Reshaping a nanobody for an aminomethyltransferase folate-binding domain

The target is an aminomethyltransferase folate-binding domain-containing protein from Alphaproteobacteria, possibly just one domain of it: MDFVKRDPPRRFTVGAAGQIELSDCGTVRLDADEQVTFHSVSGGTETAFDVTRKSFGYYASNSLNGTLPRQGLRPALCRNEAHGLLYMLFVEKGKEADYAAYLDAEGMVHLGWLDAINAMRFPAQKP

The starting binder is a 113-residue nanobody: DVQLQASGGGSVQAGGSLRLSCVASQNLDSFFWMGWYRQVPGSQRERVALIANDSANYAGSVEGRFTISRDNAKNSIYLQMNNLKPEDSAVYYCRASIMRPYWGQGTQVTVSS

Backbone model:
């Protein structure tokens, strides 16, 4: 694997009101059967997930109802209501209200938890 | 259709306390999250507090003074407001969210110096 670090990071803005600043820290290049772990510590809590390159594409994460929850993350599906785009987000356990506040600020709707497929709600199309 | 009934507003002096209540027409487990918003005339509604499962999120201006909670048996959420300040004066609205927002009718909170 190869990591092309950008130092200093490139800064740019996103979000519905253009108020979210991000840092582009670089690019990870993976060959087949190579894996990287994304790791974070926030408020003393550790979370992690893995991305694995395969010949057909990627395992974008660990198992959604197995390893990912054991690593402190819960997979959510949500939709931006302004343009209908779908996003998969990994929400830290205990931070569901922070995630809800983010959705509210960004005009997004929680569609369900991907680790609980039987409890997922799919909206009916409405004119 | 979901209906939300807010209550518990009133007048209080600075430093005082109030407890707001919001009763939903259905079980709270049917919502992803609920919360309280407030609005002063001429301004946009601002988020005050949200509750989802066992977690809460607060606006910085109320953190440490306000507490959101829920009681599933009564289909209700609450906002305990302590150490109230004149700038907390507003109409307080409860909100519930699944695929779209549902709003209560609002309850007036007035804090005098």
């Amino acid at each position: 694997m190869d990591f092309v670090k950008r130092d200093p990071p490139r800064r740019f803005t996103v979000g519905a009101a253009g108020q979210i600043e991000l840092s582009d820290c670089g690019t990870v290049r993976l060959d087949a059967d190579e894996q990287v772990t994304f790791h974070s510590v926030s408020g003393g809590t550790e979370t992690a997930f893995d991305v694995t390159r395969k010949s057909f594409g990627y395992y974008a994460s660990n198992s959604l109802n197995g390893t990912l929850p054991r690593q402190g993350l819960r997979p959510a599906l949500c939709r931006n209501e302004a343009h209908g785009l779908l996003y998969m987000l990994f929400v830290e356990k205990g931070k569901e209200a922070d995630y809800a506040a983010y959705l509210d600020a960004e005009g997004m709707v929680h569609l369900g938890w991907l680790d609980a497929i039987n409890a997922m709600r799919f909206p009916a199309q409405k004119p | 259709d979901v209906q939300l009934q807010a209550s518990g507003g009133g007048s209080v002096q600075a430093g005082g306390s109030l407890r707001l209540s919001c009763v939903a027409s259905q079980n709270l487990d049917s919502f992803f999250w609920m919360g309280w918003y407030r609005q002063v005339p001429g301004s946009q509604r601002e988020r005050v507090a949200l509750i989802a499962n066992d977690s809460a999120n607060y606006a910085g201006s109320v953190e440490g003074r306000f507490t959101i909670s829920r009681d599933n048996a009564k289909n209700s959420i609450y906002l305990q407001m302590n150490n109230l300040k004149p700038e907390d004066s507003a109409v307080y609205y409860c909100r519930a969210s699944i695929m779209r927002p549902y709003w209560g009718q609002g309850t007036q909170v007035t804090v005098s110096s």

Numbering runs sequentially along each chain, without an antibody scheme. The site centers on the target's helical stretch from E96 to D104, with strand residues H110, L111 and W113 nearby. The nanobody's CDR2 meets the E96 end, while its W33, Y37, R47 and R95 gather around target D104. CDR1 also reaches the strand, and CDR3 extends toward target R121.

Every structure and binding verdict here comes from computation, not experiment. Each variant is built on and compared with the reference, the best design so far. Mutations are always in the binder.

1. N53E changes a CDR2 residue that grazes target E96, and P101L a CDR3 residue with no steady contact. The predicted effect on affinity is detrimental. E53 hydrogen-bonds to target W113 and L101 meets target M120, but the pose shifts, costing binder R47 its salt bridge to D104 and binder M99 its contact with R121. The new contacts apparently do not pay for the rearrangement.

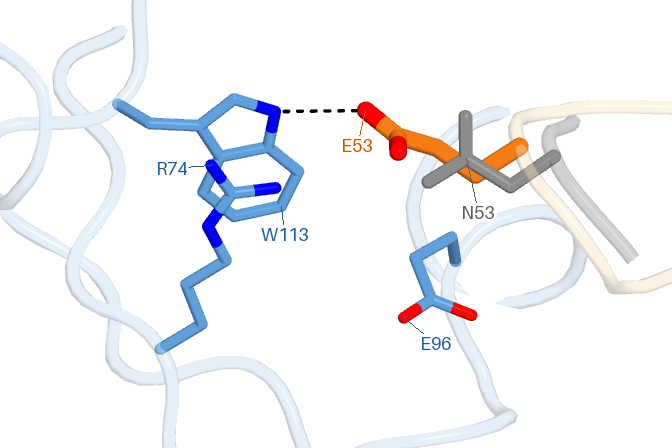
N53E beside target R74, E96 and W113, with the old side chain gray, the new one orange and target residues blue. Throughout, dashed lines are the polar contacts of just the one model drawn; the discussion ignores those that don't recur across predictions.

2. S30Y, F32Q, A52R and S55W come together. S30 brushes target R121, and F32 rests against target Y99, A100, H110 and W113. A52 lies on target E96 and A97, whose backbone S55 hydrogen-bonds. This variant is predicted to reduce binding greatly. No reliable pose emerges, perhaps because arginine and tryptophan crowd a place where small residues approach the helix closely.

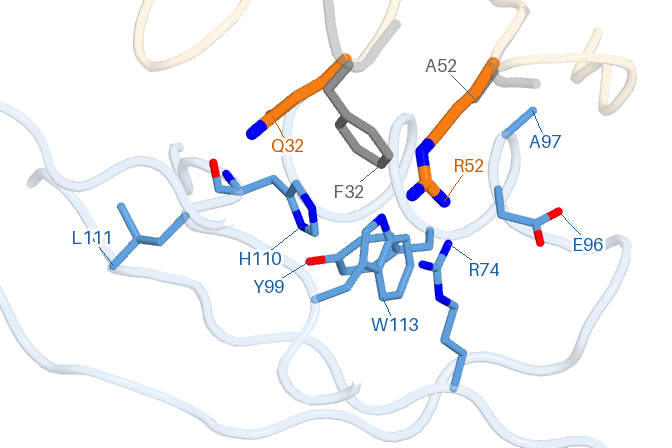
F32Q and A52R laid onto the earlier design's pose, near target E96, A97, Y99, H110 and W113.

3. F32Y adds a hydroxyl to the ring beside target H110 and W113, A52V enlarges the residue on E96 and A97, and N53V replaces a light touch on E96. The modelled effect on binding is strongly negative. The binder has no dependable placement, so contacts cannot say which of these modest changes matters.

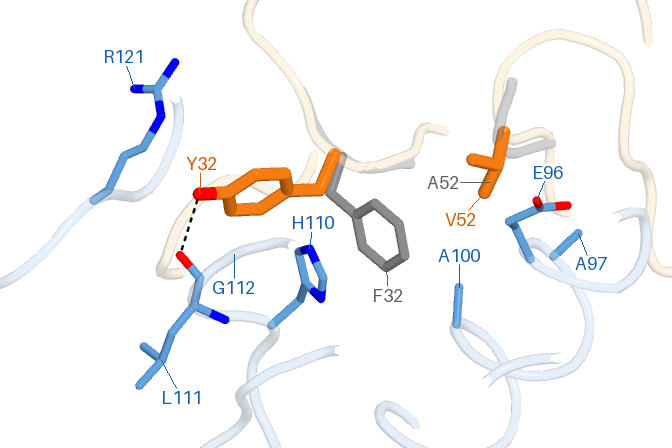
F32Y and A52V near target E96, A97, A100 and H110.

4. F32Y returns with L50K, S55Y and I98M. Besides the F32 ring contacts and S55 backbone bonds, this affects L50, which covers target A100 and A101, and I98, which skims V109, H110 and R121. In silico, the set should lower affinity sharply. The pose is uncertain. One plausible cost is putting a charged lysine against alanines, which offer it no polar partner.

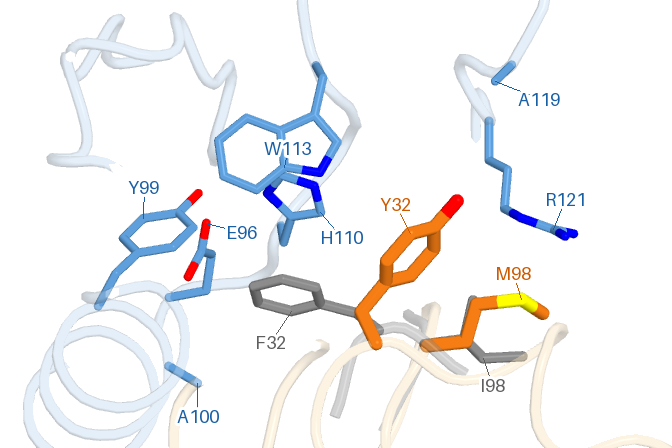
F32Y and I98M laid onto the earlier design's pose, near target Y99, H110, W113 and R121.

5. F32R, L50G, A52Y and S55F all replace residues that touch the target helix between E96 and A101. Set against the reference, the variant is a much weaker predicted binder, with no trustworthy pose. Glycine removes a nonpolar side chain while aromatic rings replace small neighbors, which probably spoils the fit to the helix.

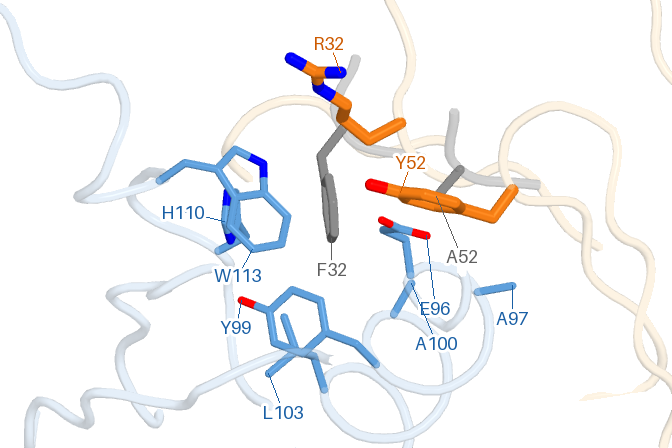
F32R and A52Y near target E96, A97, Y99, A100 and W113.

6. S30D alters the slight contact with target R121, F32S removes the ring spanning helix and strand, and M99F replaces a methionine lying against L111, R121 and P123. With these in place, the binder appears to match the reference in predicted affinity. S32 keeps only H110, F99 keeps only L111, D30 has no steady partner, and binder R47 loses A101 and its salt bridge to D104. The contacts do not explain the tie, and the starting design stays the reference.

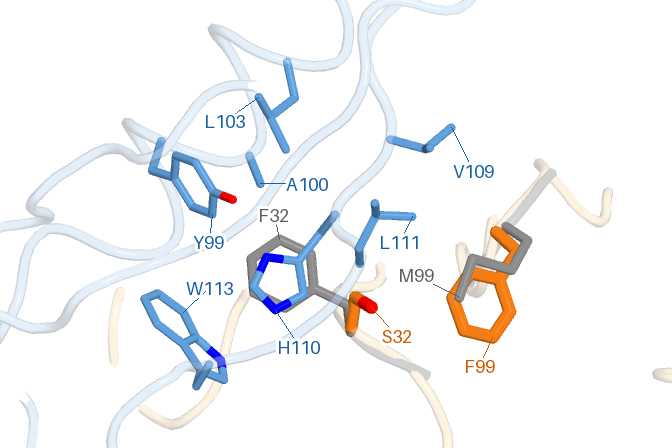
M99F and F32S near target Y99, A100, H110, L111 and W113.

7. L50I, N53E, A56I and M99Q are combined. L50 covers target A100 and A101, N53 and A56 lightly touch the E96 end of the helix, and M99 meets L111, R121 and P123. The expected effect on affinity is beneficial, and this becomes the reference. I50 adds target A97, while I56 stays peripheral. E53 forms a salt bridge with R74 and a hydrogen bond to W113, despite the like charge of nearby E96. Q99 hydrogen-bonds to the backbone of L111 and R121, and binder S55 gains a bond to the G94 backbone. Together these plausibly outweigh the loss of R47's salt bridge, though N53E also appeared in the weaker variant 1 and cannot take the credit alone.

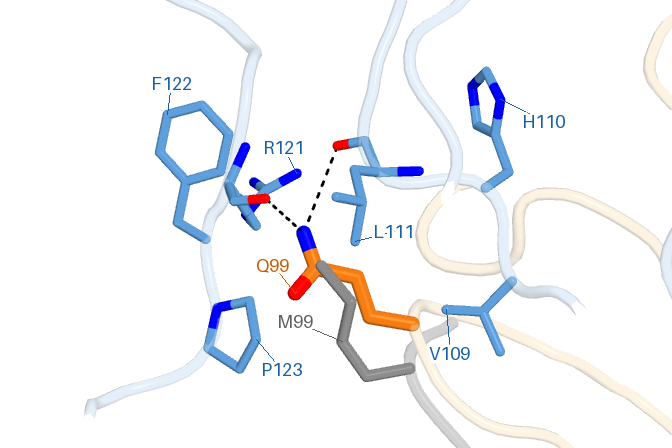
M99Q near target L111, R121, F122 and P123.

8. F32S is paired with S55M and R100I. F32 contacts helix and strand, S55 bonds to the backbone of target G94, E96 and A97, and R100 just reaches V109. The variant is predicted to reduce binding severely, and its placement is unresolved. Since variant 6 tolerated F32S, suspicion falls partly on methionine, which cannot reproduce the serine hydroxyl's bonds.

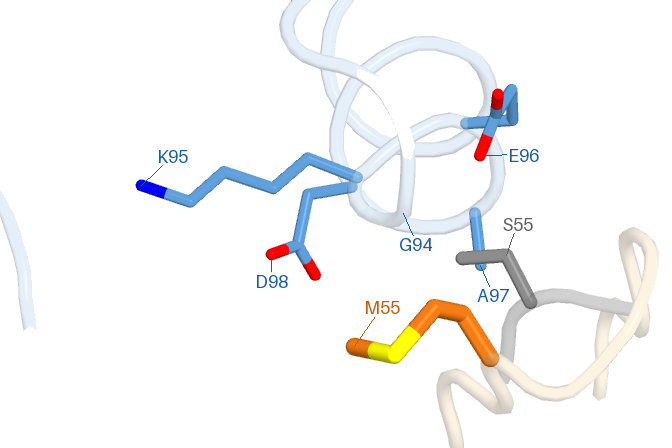
S55M near target G94, K95, E96, A97 and D98.

9. S55T adds a methyl group to that same backbone-binding serine, and Q99T shortens the residue bonded to target L111 and R121. The computed effect on binding is positive, so both mutations carry forward. T55 sits against G94 and keeps a hydrogen bond to the A97 backbone, while T99 only skims R79, V109 and H110. Threonine may suit position 55 by staying small and keeping a hydroxyl, but the thinner contacts do not explain the gain.

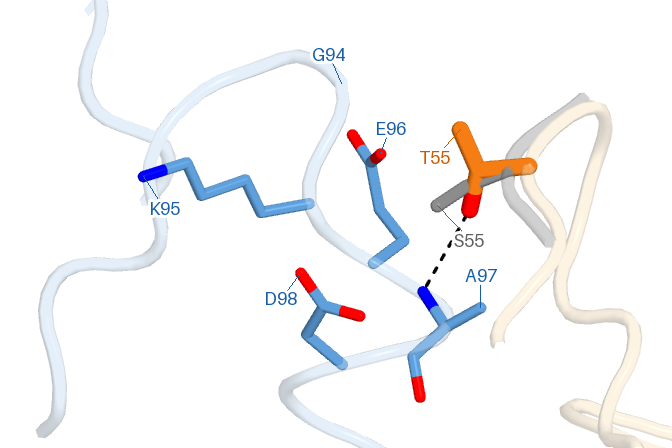
S55T near target G94, K95, E96, A97 and D98.

10. F32I, R95A, I98V and P101Y change the CDR1 ring, the arginine salt-bridged to target D104, and CDR3 residues that graze H110 (I98) and D104 and V109 (P101). In silico, these should lower affinity substantially. No convincing pose is found. With R47's salt bridge already gone, alanine at 95 leaves D104 without a bridging arginine, a likely contributor.

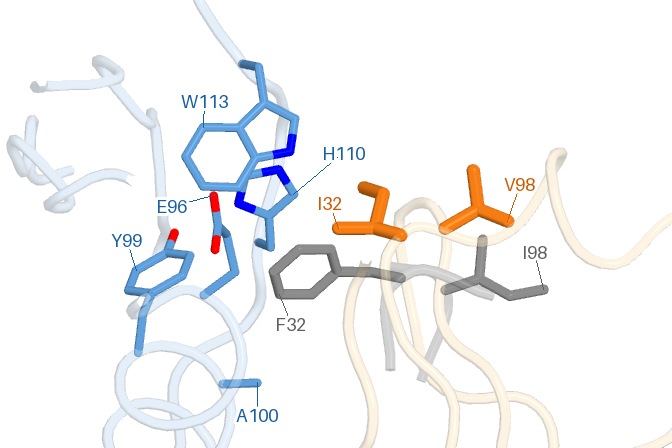
F32I and I98V near target Y99, A100, H110 and W113.

11. D54G, I98D and P101L alter the fringe: D54 has no steady partner, I98 brushes target H110, and P101 brushes D104 and V109. The variant is a stronger predicted binder than the reference and replaces it. L101 now rests on V109, while G54 and binder D98 contribute little directly. Binder E53 settles against E96, and T99 against L111. Extra nonpolar contact along the strand may help, although P101L was also part of the weaker variant 1, so its value may depend on context.

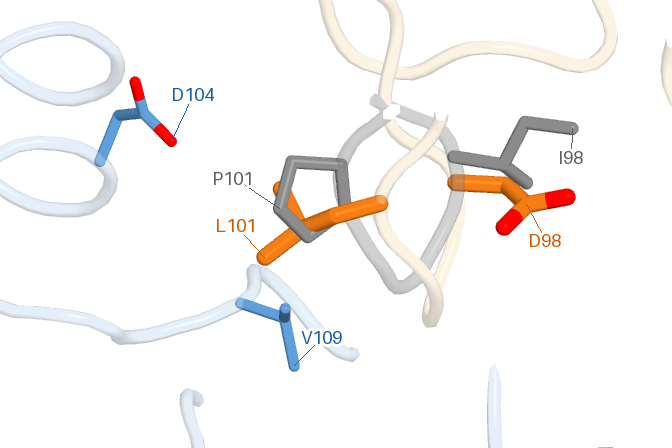
P101L and I98D near target D104 and V109.

12. T55Y replaces the threonine on target G94 and A97, and R95N the arginine paired with D104. With both in place, the binder is predicted to underperform the reference badly. Its pose cannot be pinned down. A bulky ring at the helix start and a lost positive charge farther along could each be responsible.

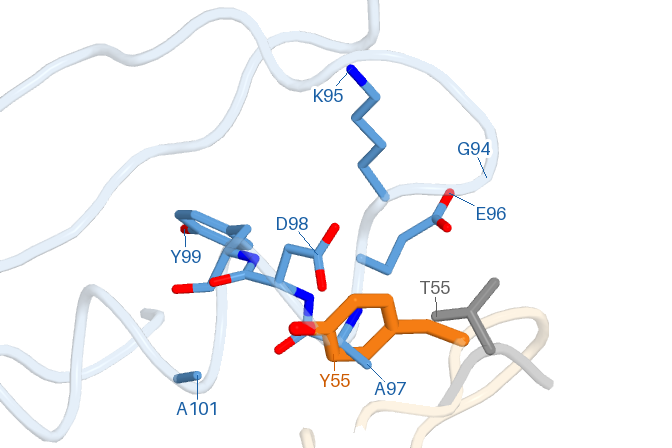
T55Y laid onto the earlier design's pose, near target G94, E96, A97 and D98.

13. S30G, F31Y and F32S rework CDR1, where S30 and F31 graze target R121 and F32 spans helix and strand. N57K replaces a residue that touches target A97 and hydrogen-bonds to target D98. The predicted effect on affinity is highly detrimental. K57 makes a salt bridge with that aspartate and R47 regains its own with D104, but S32 retains only H110, and binder I50 and A52 both lose A97. Added charge pairs apparently cannot replace the close nonpolar fit.

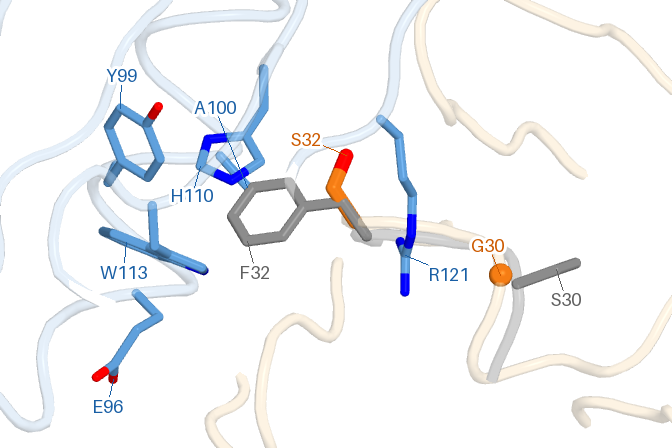
F32S and S30G near target Y99, A100, H110, W113 and R121.

14. A52L enlarges the alanine on target E96 and A97, and R100P changes a residue without steady contact. The variant is expected to reduce binding. L52 keeps both partners, but binder F32 loses A100 and E53 no longer lies snugly against E96 and W113. Leucine may push its neighbors away, though proline could also reshape CDR3.

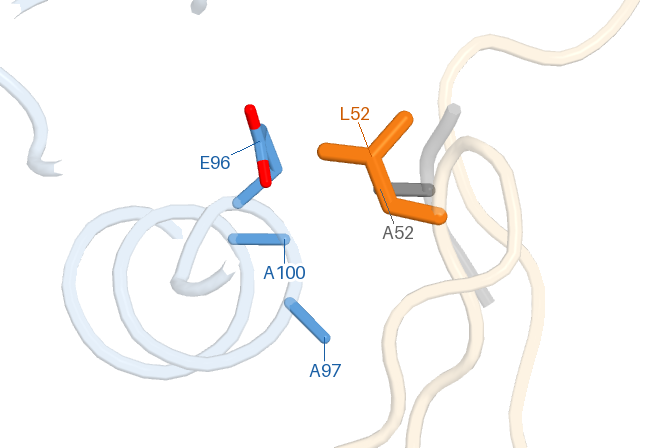
A52L near target E96, A97 and A100.

15. D29E, E53D, S97R and R100G come together. D29 grazes target R121, E53 engages R74, E96 and W113, S97 grazes V109, and R100 has no steady partner. The modelled effect on binding is heavily negative. The shorter D53 keeps the R74 salt bridge but loses W113. R97 gains a salt bridge to target E81 and touches V109, yet binder T99 and L101 lose L111 and V109. Giving up these strand contacts probably costs more than the new charge pair returns.

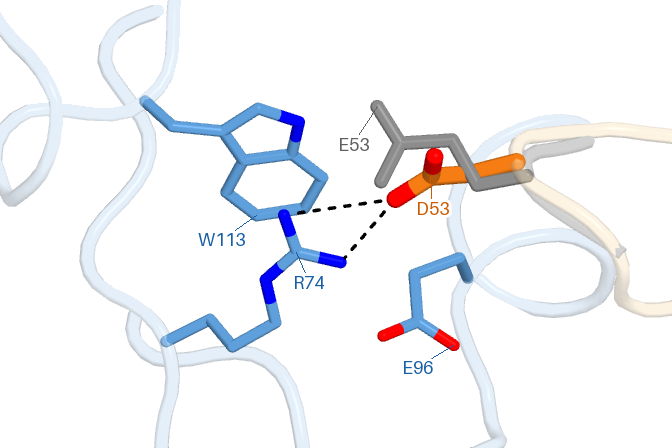
E53D near target R74, E96 and W113.

16. S30R, F32Y, R95I and L101F replace, respectively, a light touch on target R121, the ring across helix and strand, the salt bridge to D104 and the contact with V109. In silico, the set should lower affinity by a wide margin. F101 keeps V109, but Y32 holds only H110, and neither R30 nor I95 has a steady partner. Isoleucine cannot balance the charge on D104, which likely compounds the lost ring contacts.

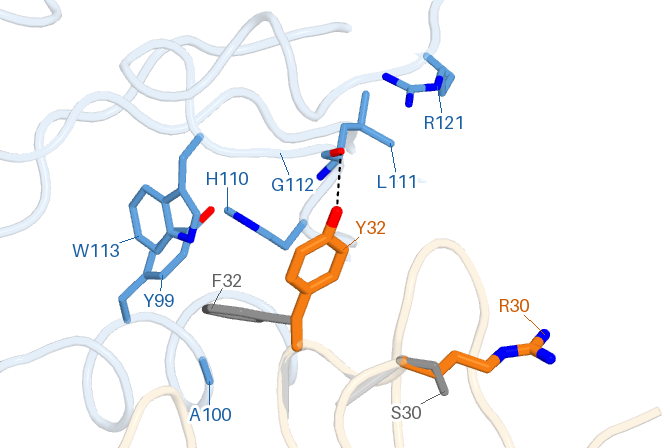
F32Y and S30R near target Y99, A100, H110, W113 and R121.

17. S30G and F32S recur with T55K and N57R. The CDR1 pair borders target R121 and the surface from Y99 to W113, while T55 and N57 hydrogen-bond to the A97 backbone and to target D98. This is a far weaker predicted binder than the reference, without a credible pose. Positive charges might seem suited to an acidic helix, but these long side chains may not fit where short polar ones do.

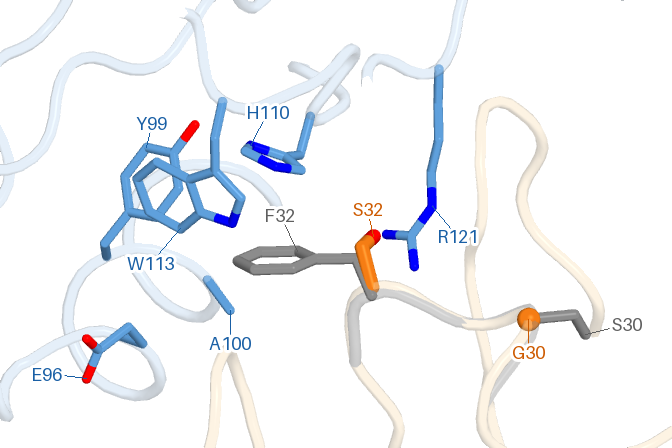
F32S and S30G laid onto the earlier design's pose, near target Y99, H110, W113 and R121.

18. F31Y, F32V, I56Y and D98L change the F32 ring and residues that only brush target R121, A97 and H110. The binder is predicted to fall far short of the reference. V32 makes no steady contact, the other new residues remain marginal, and binder T99 loses L111. The missing ring is the most visible cost, though the tie in variant 6 shows that losing it is not always decisive.

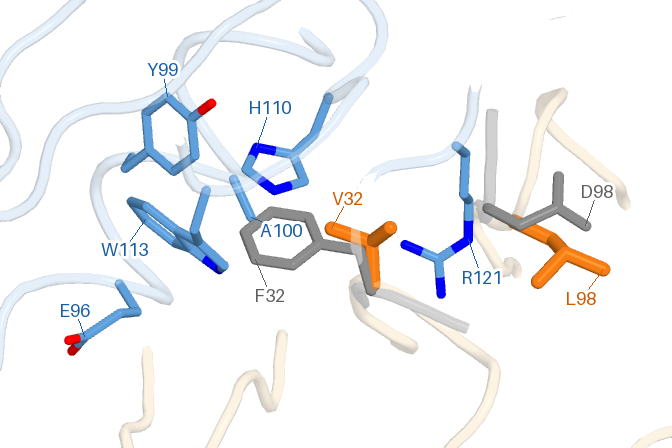
F32V and D98L near target Y99, A100, H110, W113 and R121.

19. A52V, T55V and R95Q alter the contact with target E96 and A97, the hydrogen bond to the A97 backbone, and the salt bridge to D104. The expected effect on affinity is detrimental. V52 keeps its partners, V55 touches A97 without bonding to it, and Q95 offers D104 a neutral hydrogen bond. Binder E53 also loses its salt bridge to R74, and I50 loses A97. The pose survives, but weaker polar anchoring probably explains the decline.

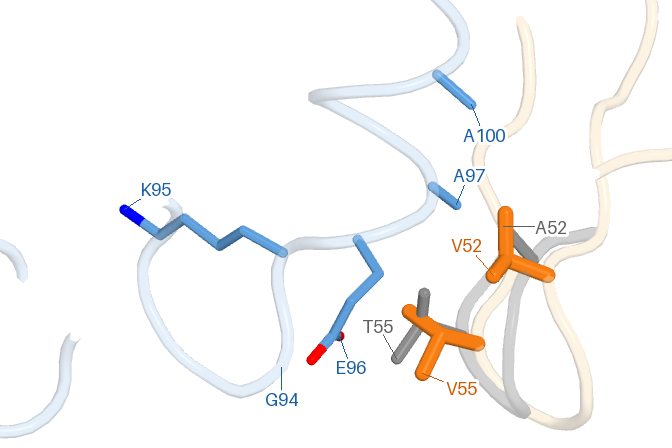
T55V and A52V near target G94, E96, A97 and A100.

The best design overall is variant 11, which carries L50I, N53E, D54G, S55T, A56I, I98D, M99T and P101L. It has a confidently modelled interface and is predicted to bind far better than the start: DVQLQASGGGSVQAGGSLRLSCVASQNLDSFFWMGWYRQVPGSQRERVAIIAEGTINYAGSVEGRFTISRDNAKNSIYLQMNNLKPEDSAVYYCRASDTRLYWGQGTQVTVSS

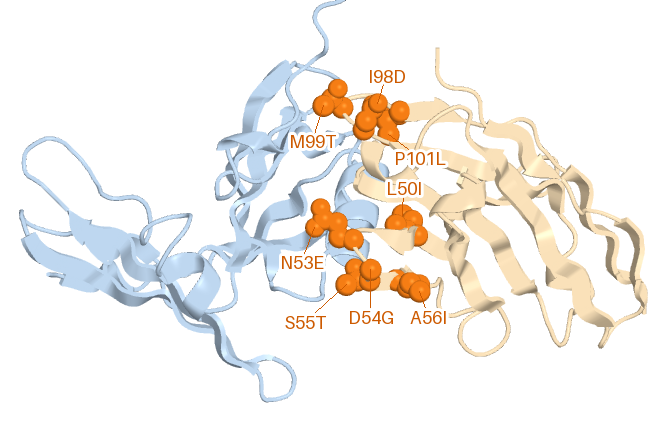
The final complex, with the target pale blue, the binder pale orange and side chains that differ from the start as orange spheres.

The predictions favor a close nonpolar fit over the target's A97, A100 and A101, held by polar anchors on either side. Because mutations always came in groups, each preference is an inference. Binder I50 and a small A52 cover the helix with W33, while F32 bridges to target H110 and W113. No replacement of F32 appears in an improved variant, although one was tolerated.

At the start of the helix, the models favor a small hydroxyl-bearing residue at binder position 55, N57 for target D98, and a glutamate at 53 long enough to reach both R74 and W113. At the other end, target D104 appears to want the positive charge of binder R95, supported by Y37, while the R47 salt bridge seems dispensable. Along the strand, binder T99 meets L111 and R121 and makes a backbone hydrogen bond with R79, and L101 covers V109. The predictions argue against bulk at 52 or 55, neutralizing 95, and adding salt bridges at the expense of the existing fit.